The target is the uncharacterized protein PAE1111 from Pyrobaculum aerophilum.

Target sequence: MEFSVGGVEVVLMRGDITEVEADAIVNAANSYLEHGGGVAGAIVRKGGQVIQEESREWVRKHGPVPVGDVAVTSAGRLKAKYVIHAVGPRCGVEPIEKLAEAVKNALLKAEELGLVSIALPAISTGIFGCPYDAAAEQMATAIREVAPALRSIRRILVVLYGEEAYQKFLEVFKKHLPGGRL

Starting minibinder: GVPALEDKEAYKKQLKKLIKALKELGLNVKDVYFDGNVVIVEANGKLIVFKYLGENNELIDKLLDKIAEMALEIVRAGTPIKIHYIEITEEDLQ

Here is the predicted structure of the unmutated complex.
């Protein structure tokens, strides 16, 4: 499913984000950048330990990543130049609006890096406990608000692993983003 | 996403159990993160990262007990080291 937002192509797709080709791949990260399970674990398994090593160095230098913020590492063996580690909220603990903030900061970081494409997973939906529809609403909000300002980024891939996640994101994205096209 | 924990309710119970154990040992717990492979304890100005290298989920209670014991030992040692990385094997839990 494709959308056009402020001249930026937004593609909602099923897949494994670690197999996607994009200038940046976004990780659904925790503040400590310790990539144990979920998308984060898969990124290190597929991309290599260099991603975890650089993550630890980032935290050593700067401390834990604040919720709603991002950190950048190389992408190792992934088909990307960078991994952007976006820290979404734990639902029930931090405000849900931090999810949109994390996505906005990931998009703006990719823009700052001069990148053309970025791939995003569902943020905060794993053990962080946000429902798919709430996460999709926050991510659609971030994309709608930031995309008109993007000049370098021309393509945003939103990559959902499971069918349930994909269908919930599809429902929300059709509602909140202009001009959906099959 | 990708696979993480199999059961969110089991995750919540294990997280609460670990936090309770750490507090009963007298640690000043700021945060605990647990995703099945990595357990992170932020307490007493320390960030302690535990990575479980085993595959046997039946050992989870022993793993949490070991983590609580090691976190206490690290805090009691009182060194200036702020970030600790620890790997735990199934043999360590026997």
């Amino acid at each position: 499913m494709e959308f056009s937002v402020g001249g930026v192509e937004v593609v909602l797709m099923r897949g494994d984000i670690t197999e996607v080709e994009a200038d940046a791949i976004v990780n659904a990260a925790n503040s400590y950048l310790e990539h144990g399970g979920g998308v984060a674990g898969a990124i290190v398994r597929k991309g290599g330990q260099v991603i975890q090593e650089e993550s630890r160095e980032w935290v050593r230098k700067h401390g834990p990543v604040p919720v709603g913020d991002v950190a950048v590492t190389s992408a190792g063996r992934l088909k990307a130049k960078y991994v952007i580690h976006a820290v979404g909220p734990r639902c029930g603990v931090e405000p849900i609006e931090k999810l949109a903030e994390a996505v906005k900061n990931a998009l703006l970081k990719a823009e700052e890096l001069g990148l053309v494409s970025i791939a995003l997973p569902a943020i905060s939906t794993g053990i962080f406990g946000c429902p798919y529809d709430a996460a999709a609403e926050q991510m659609a909000t971030a994309i709608r608000e930031v995309a008109p300002a993007l000049r370098s980024i021309r393509r945003i891939l939103v990559v959902l692993y499971g069918e349930e996640a994909y269908q919930k994101f599809l429902e929300v994205f059709k509602k909140h983003l202009p001009g959906g096209r099959l | 996403g990708v696979p993480a924990l199999e059961d969110k309710e089991a995750y919540k119970k294990q997280l609460k159990k670990l936090i309770k154990a750490l507090k009963e040992l007298g640690l000043n717990v700021k945060d605990v993160y647990f995703d099945g492979n990595v357990v992170i304890v932020e307490a007493n100005g320390k960030l302690i990262v535990f990575k479980y290298l085993g595959e046997n989920n039946e050992l989870i209670d022993k793993l949490l007990d070991k983590i609580a014991e090691m976190a206490l030992e690290i805090v009691r040692a009182g060194t200036p080291i702020k970030i600790h990385y620890i790997e735990i094997t199934e043999e360590d839990l026997q």

Every structure and binding outcome here is a computed prediction, not a measurement.

## Mutant 1

Problem: Can p.Ala4Thr, p.Phe34Val and p.Asn37Ser together be regarded as beneficial for predicted binding?

Solution: No, they are probably detrimental, and the start remains the running best. Binder loop residue Asn37 hydrogen-bonds to the backbone of target Gly36, whereas the shorter serine holds no lasting contact. Before and after, binder loop position 4 stays free and strand position 34 only grazes target Ile127. The lost bond may matter, but no change is isolated.

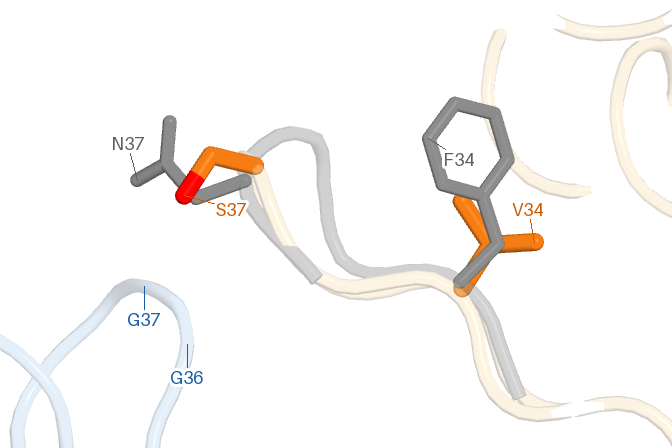
Changes p.Asn37Ser and p.Phe34Val, with old side chains gray, new ones orange, and target Gly36 and Gly37 blue. The close-ups each come from a single predicted structure, whose polar contacts are dashed; the text follows the consensus of the predictions, so the two can differ.

## Mutant 2

Problem: Is the mutant with p.Val2Lys and p.Tyr33Ile predicted to bind less well than the running best?

Solution: No, about as well, and it is set aside. Binder loop residue Lys2 gains a hydrogen bond to the backbone of target Gly38 but approaches the similarly positive Arg45. On the binder's first strand, position 33 trades target Asn30, Ile127 and Phe128 for Tyr32 and Arg90. Gains and losses may cancel.

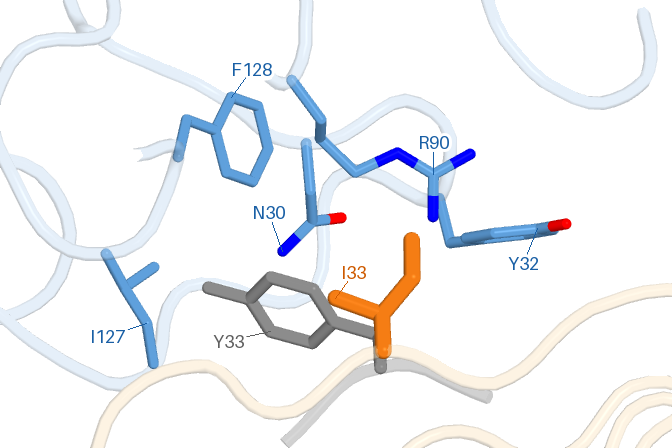
Change p.Tyr33Ile with target Asn30, Tyr32, Arg90, Ile127 and Phe128.

## Mutant 3

Problem: Should I expect p.Leu47Val with p.Val49Ile to leave binding intact, or alter it?

Solution: Expect better binding; both changes carry forward. On the binder's third strand, position 47 still meets target Tyr32, while the larger Ile49 adds that ring to its contact with target Glu34. The pose shifts, and binder Asp31 and Glu42 lose their hydrogen bonds to that tyrosine, so better nonpolar packing may outweigh the polar losses.

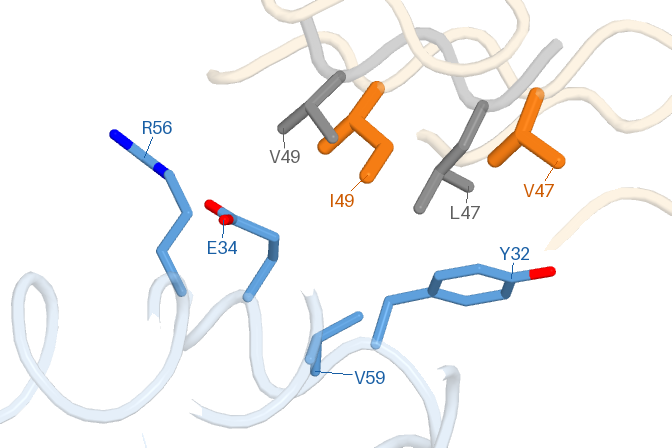
Changes p.Leu47Val and p.Val49Ile with target Tyr32, Glu34, Arg56 and Val59.

## Mutant 4

Problem: Should p.Phe34Leu with p.Lys51Asn be considered a gain-of-binding mutant?

Solution: No, it loses predicted binding and is dropped. Lys51, on the binder's third strand, forms a salt bridge with target Glu34 and a hydrogen bond with target Gln52; the shorter, neutral asparagine keeps neither. This seems the likelier cause, since binder position 34 only brushes target Ile127 either way.

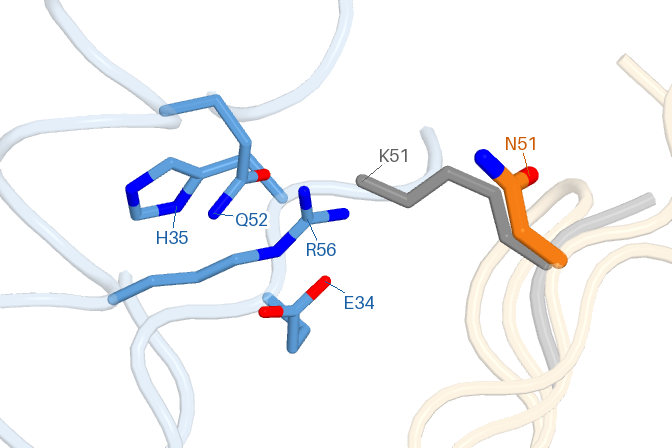
Change p.Lys51Asn with target Glu34, His35, Gln52 and Arg56.

## Mutant 5

Problem: Is p.Val2Leu predicted to strengthen or weaken binding?

Solution: It is predicted to weaken it, with some doubt, so valine stays. Binder loop residue Val2 skims target Gly38, while leucine finds no stable partner. Binder Lys8 also lets go of target Thr125 and Gly126, but the contacts offer no clear explanation.

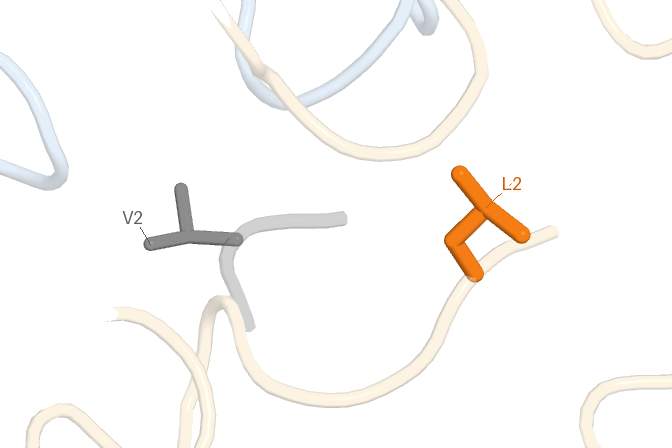
Change p.Val2Leu, with the old binder laid onto the new pose.

## Mutant 6

Problem: Characterise the predicted binding outcome of p.Val38Ser.

Solution: Greatly impaired, so the change is dropped. Val38, on the binder's second strand, rests against target Glu34 and Gly36. Small, polar serine hardly reaches them and the pose shifts, suggesting that valine's nonpolar bulk helps seat the binder on this loop.

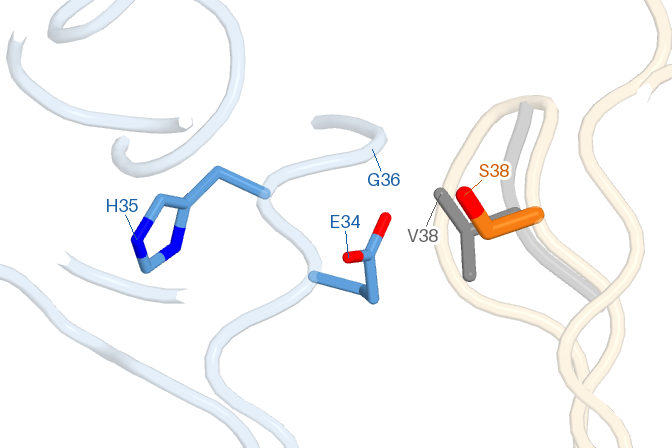
Change p.Val38Ser with target Glu34, His35 and Gly36.

## Mutant 7

Problem: Can p.Glu55Pro be regarded as beneficial for engagement of the target?

Solution: No, it is predicted to be inconsequential and is not kept. Neither residue at this binder loop position holds on to the target, which may explain the tolerance despite some rearranged contacts elsewhere.

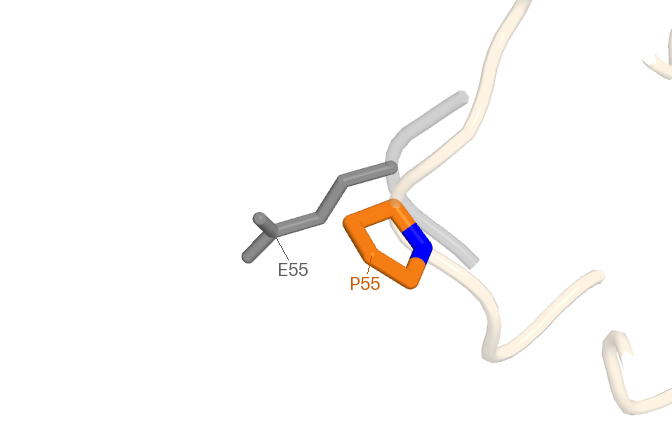
Change p.Glu55Pro, with no target residue close enough to draw.

## Mutant 8

Problem: Is the p.Val38Tyr mutant predicted to bind less well than the running best?

Solution: Yes, far less well, and valine stays. Tyrosine retains contact with target Glu34 and Gly36 and even hydrogen-bonds to the former. However, the pose shifts and binder Tyr11 leaves target Ile127. Taken with serine, this suggests a site suited to a compact nonpolar residue, where an extra hydrogen bond cannot offset poor fit.

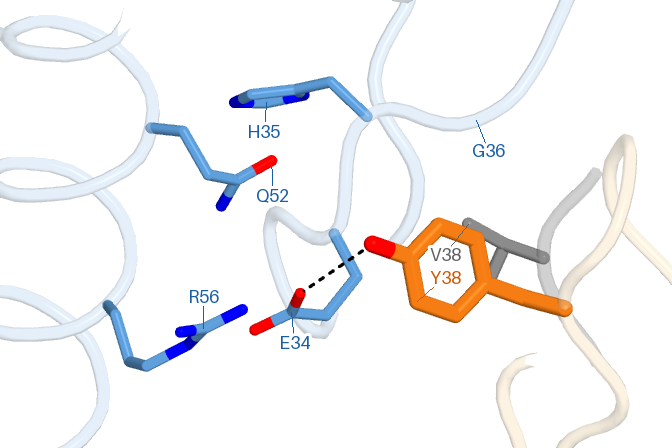
Change p.Val38Tyr with target Glu34, His35, Gly36, Gln52 and Arg56.

## Mutant 9

Problem: Should I expect p.Tyr33Ile alone to leave binding intact, or alter it?

Solution: Expect better binding; the change joins the running best. Tyrosine lies against target Asn30 and Phe128, whereas isoleucine leans on target Arg90. Removing the ring may let neighbours settle: binder Asp35 gains hydrogen bonds to target Asn30 and Gly37, and binder Glu42 regains its bond to target Tyr32. The neutral result in mutant 2 may reflect the accompanying p.Val2Lys or the different background.

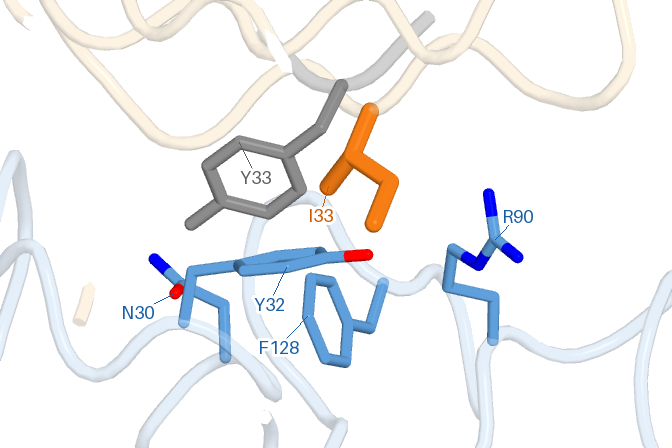
Change p.Tyr33Ile with target Asn30, Tyr32, Arg90 and Phe128.

## Mutant 10

Problem: Should p.Tyr85Arg be considered a gain-of-binding mutant?

Solution: No, its predicted effect is neutral, and tyrosine stays. Tyr85, on the binder's fourth strand, touches target Glu34 and Arg56. Arginine forms a salt bridge with the former but brings positive charge near the latter. Binder Lys51 loses its own bridge to that glutamate, so one ion pair may simply replace another.

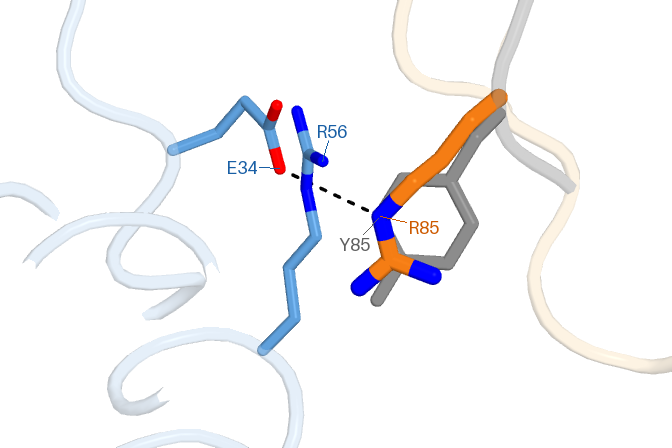
Change p.Tyr85Arg with target Glu34 and Arg56.

## Mutant 11

Problem: Are p.Val47Ala, p.Asn57Glu and p.Gln94Asn together predicted to strengthen or weaken binding?

Solution: They are predicted to strengthen it slightly, and all carry forward. Binder Ala47 reaches target Tyr32 as valine does, while binder loop positions 57 and 94 remain without lasting partners. Binder Lys51 gains packing against target Glu34, but no single change can take the credit.

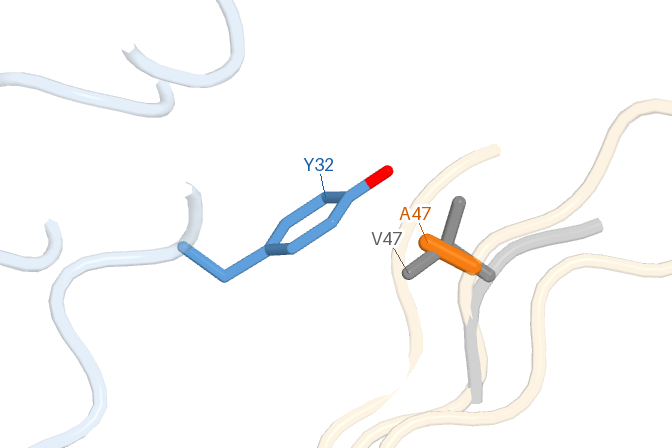
Change p.Val47Ala with target Tyr32.

## Mutant 12

Problem: Characterise the predicted binding outcome of p.Lys8His with p.Asp35Ser.

Solution: Impaired, so both are dropped. On the binder's first helix, His8 sits closer to target Gly129 and hydrogen-bonds to the backbone of target Ile127. On its first strand, Ser35 exchanges aspartate's contacts with target Asn30 and Phe128 for bonds to the backbone of target Gly36 and Gly37. Binder Val32 and Ile33 also release target Arg90, and these losses may outweigh the new bonds.

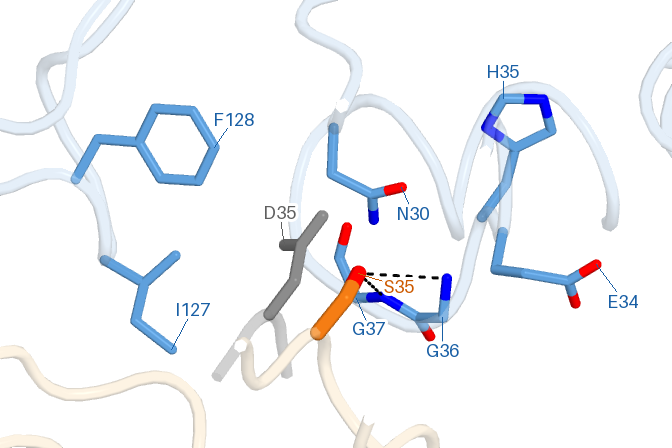
Change p.Asp35Ser with target residues including Asn30, Gly36, Gly37 and Phe128.

## Mutant 13

Problem: Can p.Lys8Pro be regarded as beneficial for predicted binding?

Solution: No, it is inconsequential, and lysine stays. Proline nestles against target Gly129, which lysine only grazes. Other contacts hold, so this small addition seems to count for little.

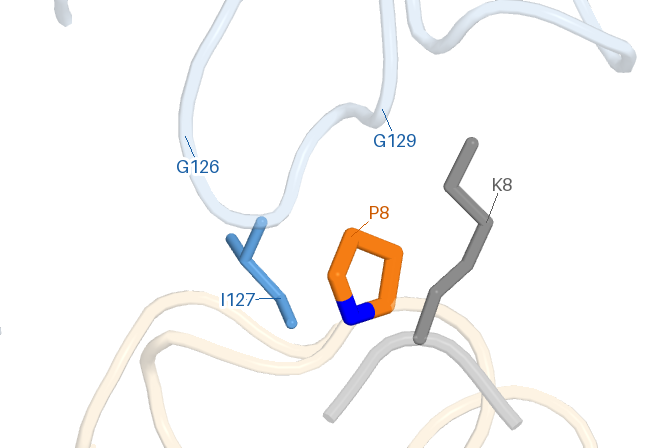
Change p.Lys8Pro with target Gly126, Ile127 and Gly129.

## Mutant 14

Problem: Is the binder with p.Gly36Leu predicted to bind less well than the running best?

Solution: No, just as well, and it is set aside. The binder's loop glycine skims target Gly37 and Ile127. Leucine makes fuller contact with the former, but binder Val38 slips off target Gly36, perhaps an even trade.

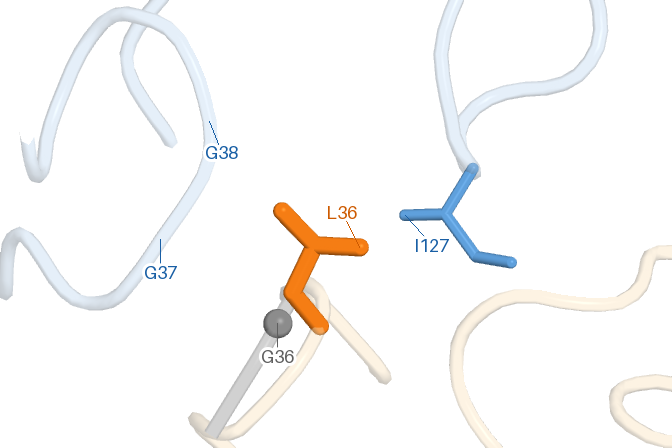
Binder change p.Gly36Leu with target Gly37, Gly38 and Ile127.

## Mutant 15

Problem: Should I expect p.Asn37His to leave binding intact, or alter it?

Solution: Expect it to stay intact; the change is not kept. Binder Asn37 now only brushes target Gly36 and Gly37. Histidine settles against target Gly36, but binder Val38 loses that contact and binder Tyr11 leaves target Ile127, possibly cancelling any gain.

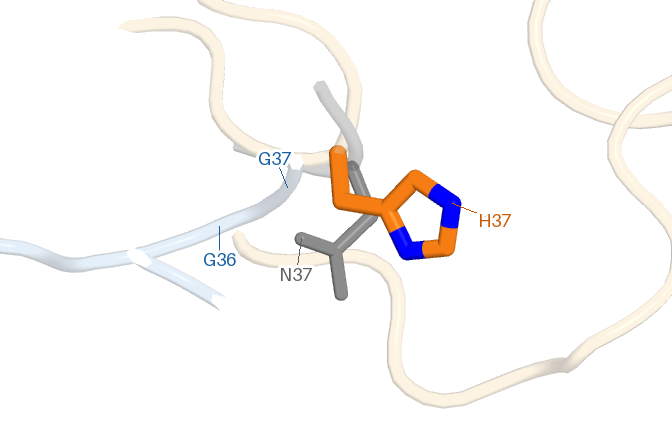
Change p.Asn37His with target Gly36 and Gly37.

## Mutant 16

Problem: Should p.Tyr11Val be considered a gain-of-binding mutant?

Solution: Yes, it gains predicted binding and is kept. On the binder's first helix, valine preserves tyrosine's contact with target Ile127, and binder Lys8 now rests on target Gly129. The smaller nonpolar side chain may let the helix fit this loop more closely.

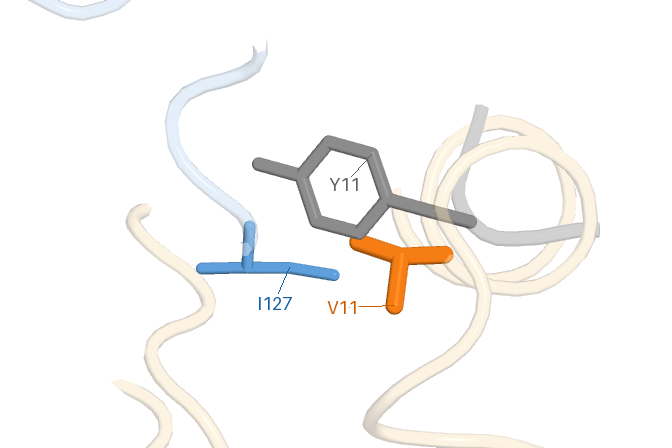
Change p.Tyr11Val with target Ile127.

## What the predictions favor

The overall best is mutant 16, predicted to bind far better than the start, with a confidently modelled interface. It carries p.Tyr11Val, p.Tyr33Ile, p.Leu47Ala, p.Val49Ile, p.Asn57Glu and p.Gln94Asn.

Final sequence: GVPALEDKEAVKKQLKKLIKALKELGLNVKDVIFDGNVVIVEANGKAIIFKYLGENEELIDKLLDKIAEMALEIVRAGTPIKIHYIEITEEDLN

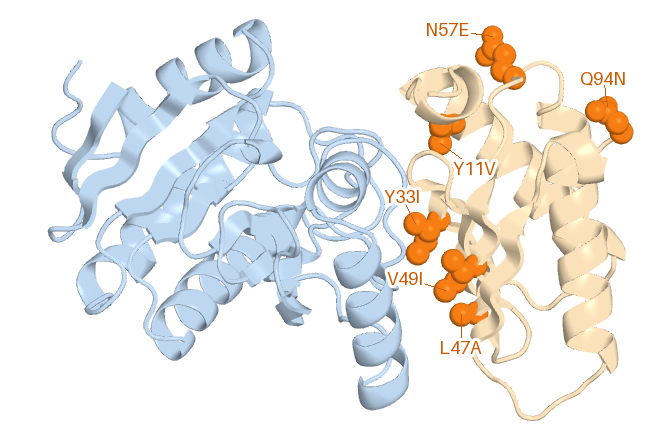
The final complex, with the target pale blue, the binder pale orange and side chains that differ from the start as orange spheres.

The predictions favor compact nonpolar binder side chains against the target's loops: Val11 on Ile127, Ile33 on Arg90, Val38 on Glu34 and Gly36, and Ile40, Ala47 and Ile49 around Tyr32. They also favor keeping the surrounding polar partners. Binder Asp31 and Lys51 form salt bridges with target Arg90 and Glu34, respectively, while binder Asp35 and Glu42 hydrogen-bond to target Asn30 and Tyr32.

They argue most strongly against serine or tyrosine at binder position 38. Shortening binder Lys51 or Asp35 to a neutral residue also looks unfavorable, although each is tested only alongside another change. Extra contacts at binder positions 8, 36, 37 and 85 bring no predicted gain, so a new contact is best weighed against those it displaces.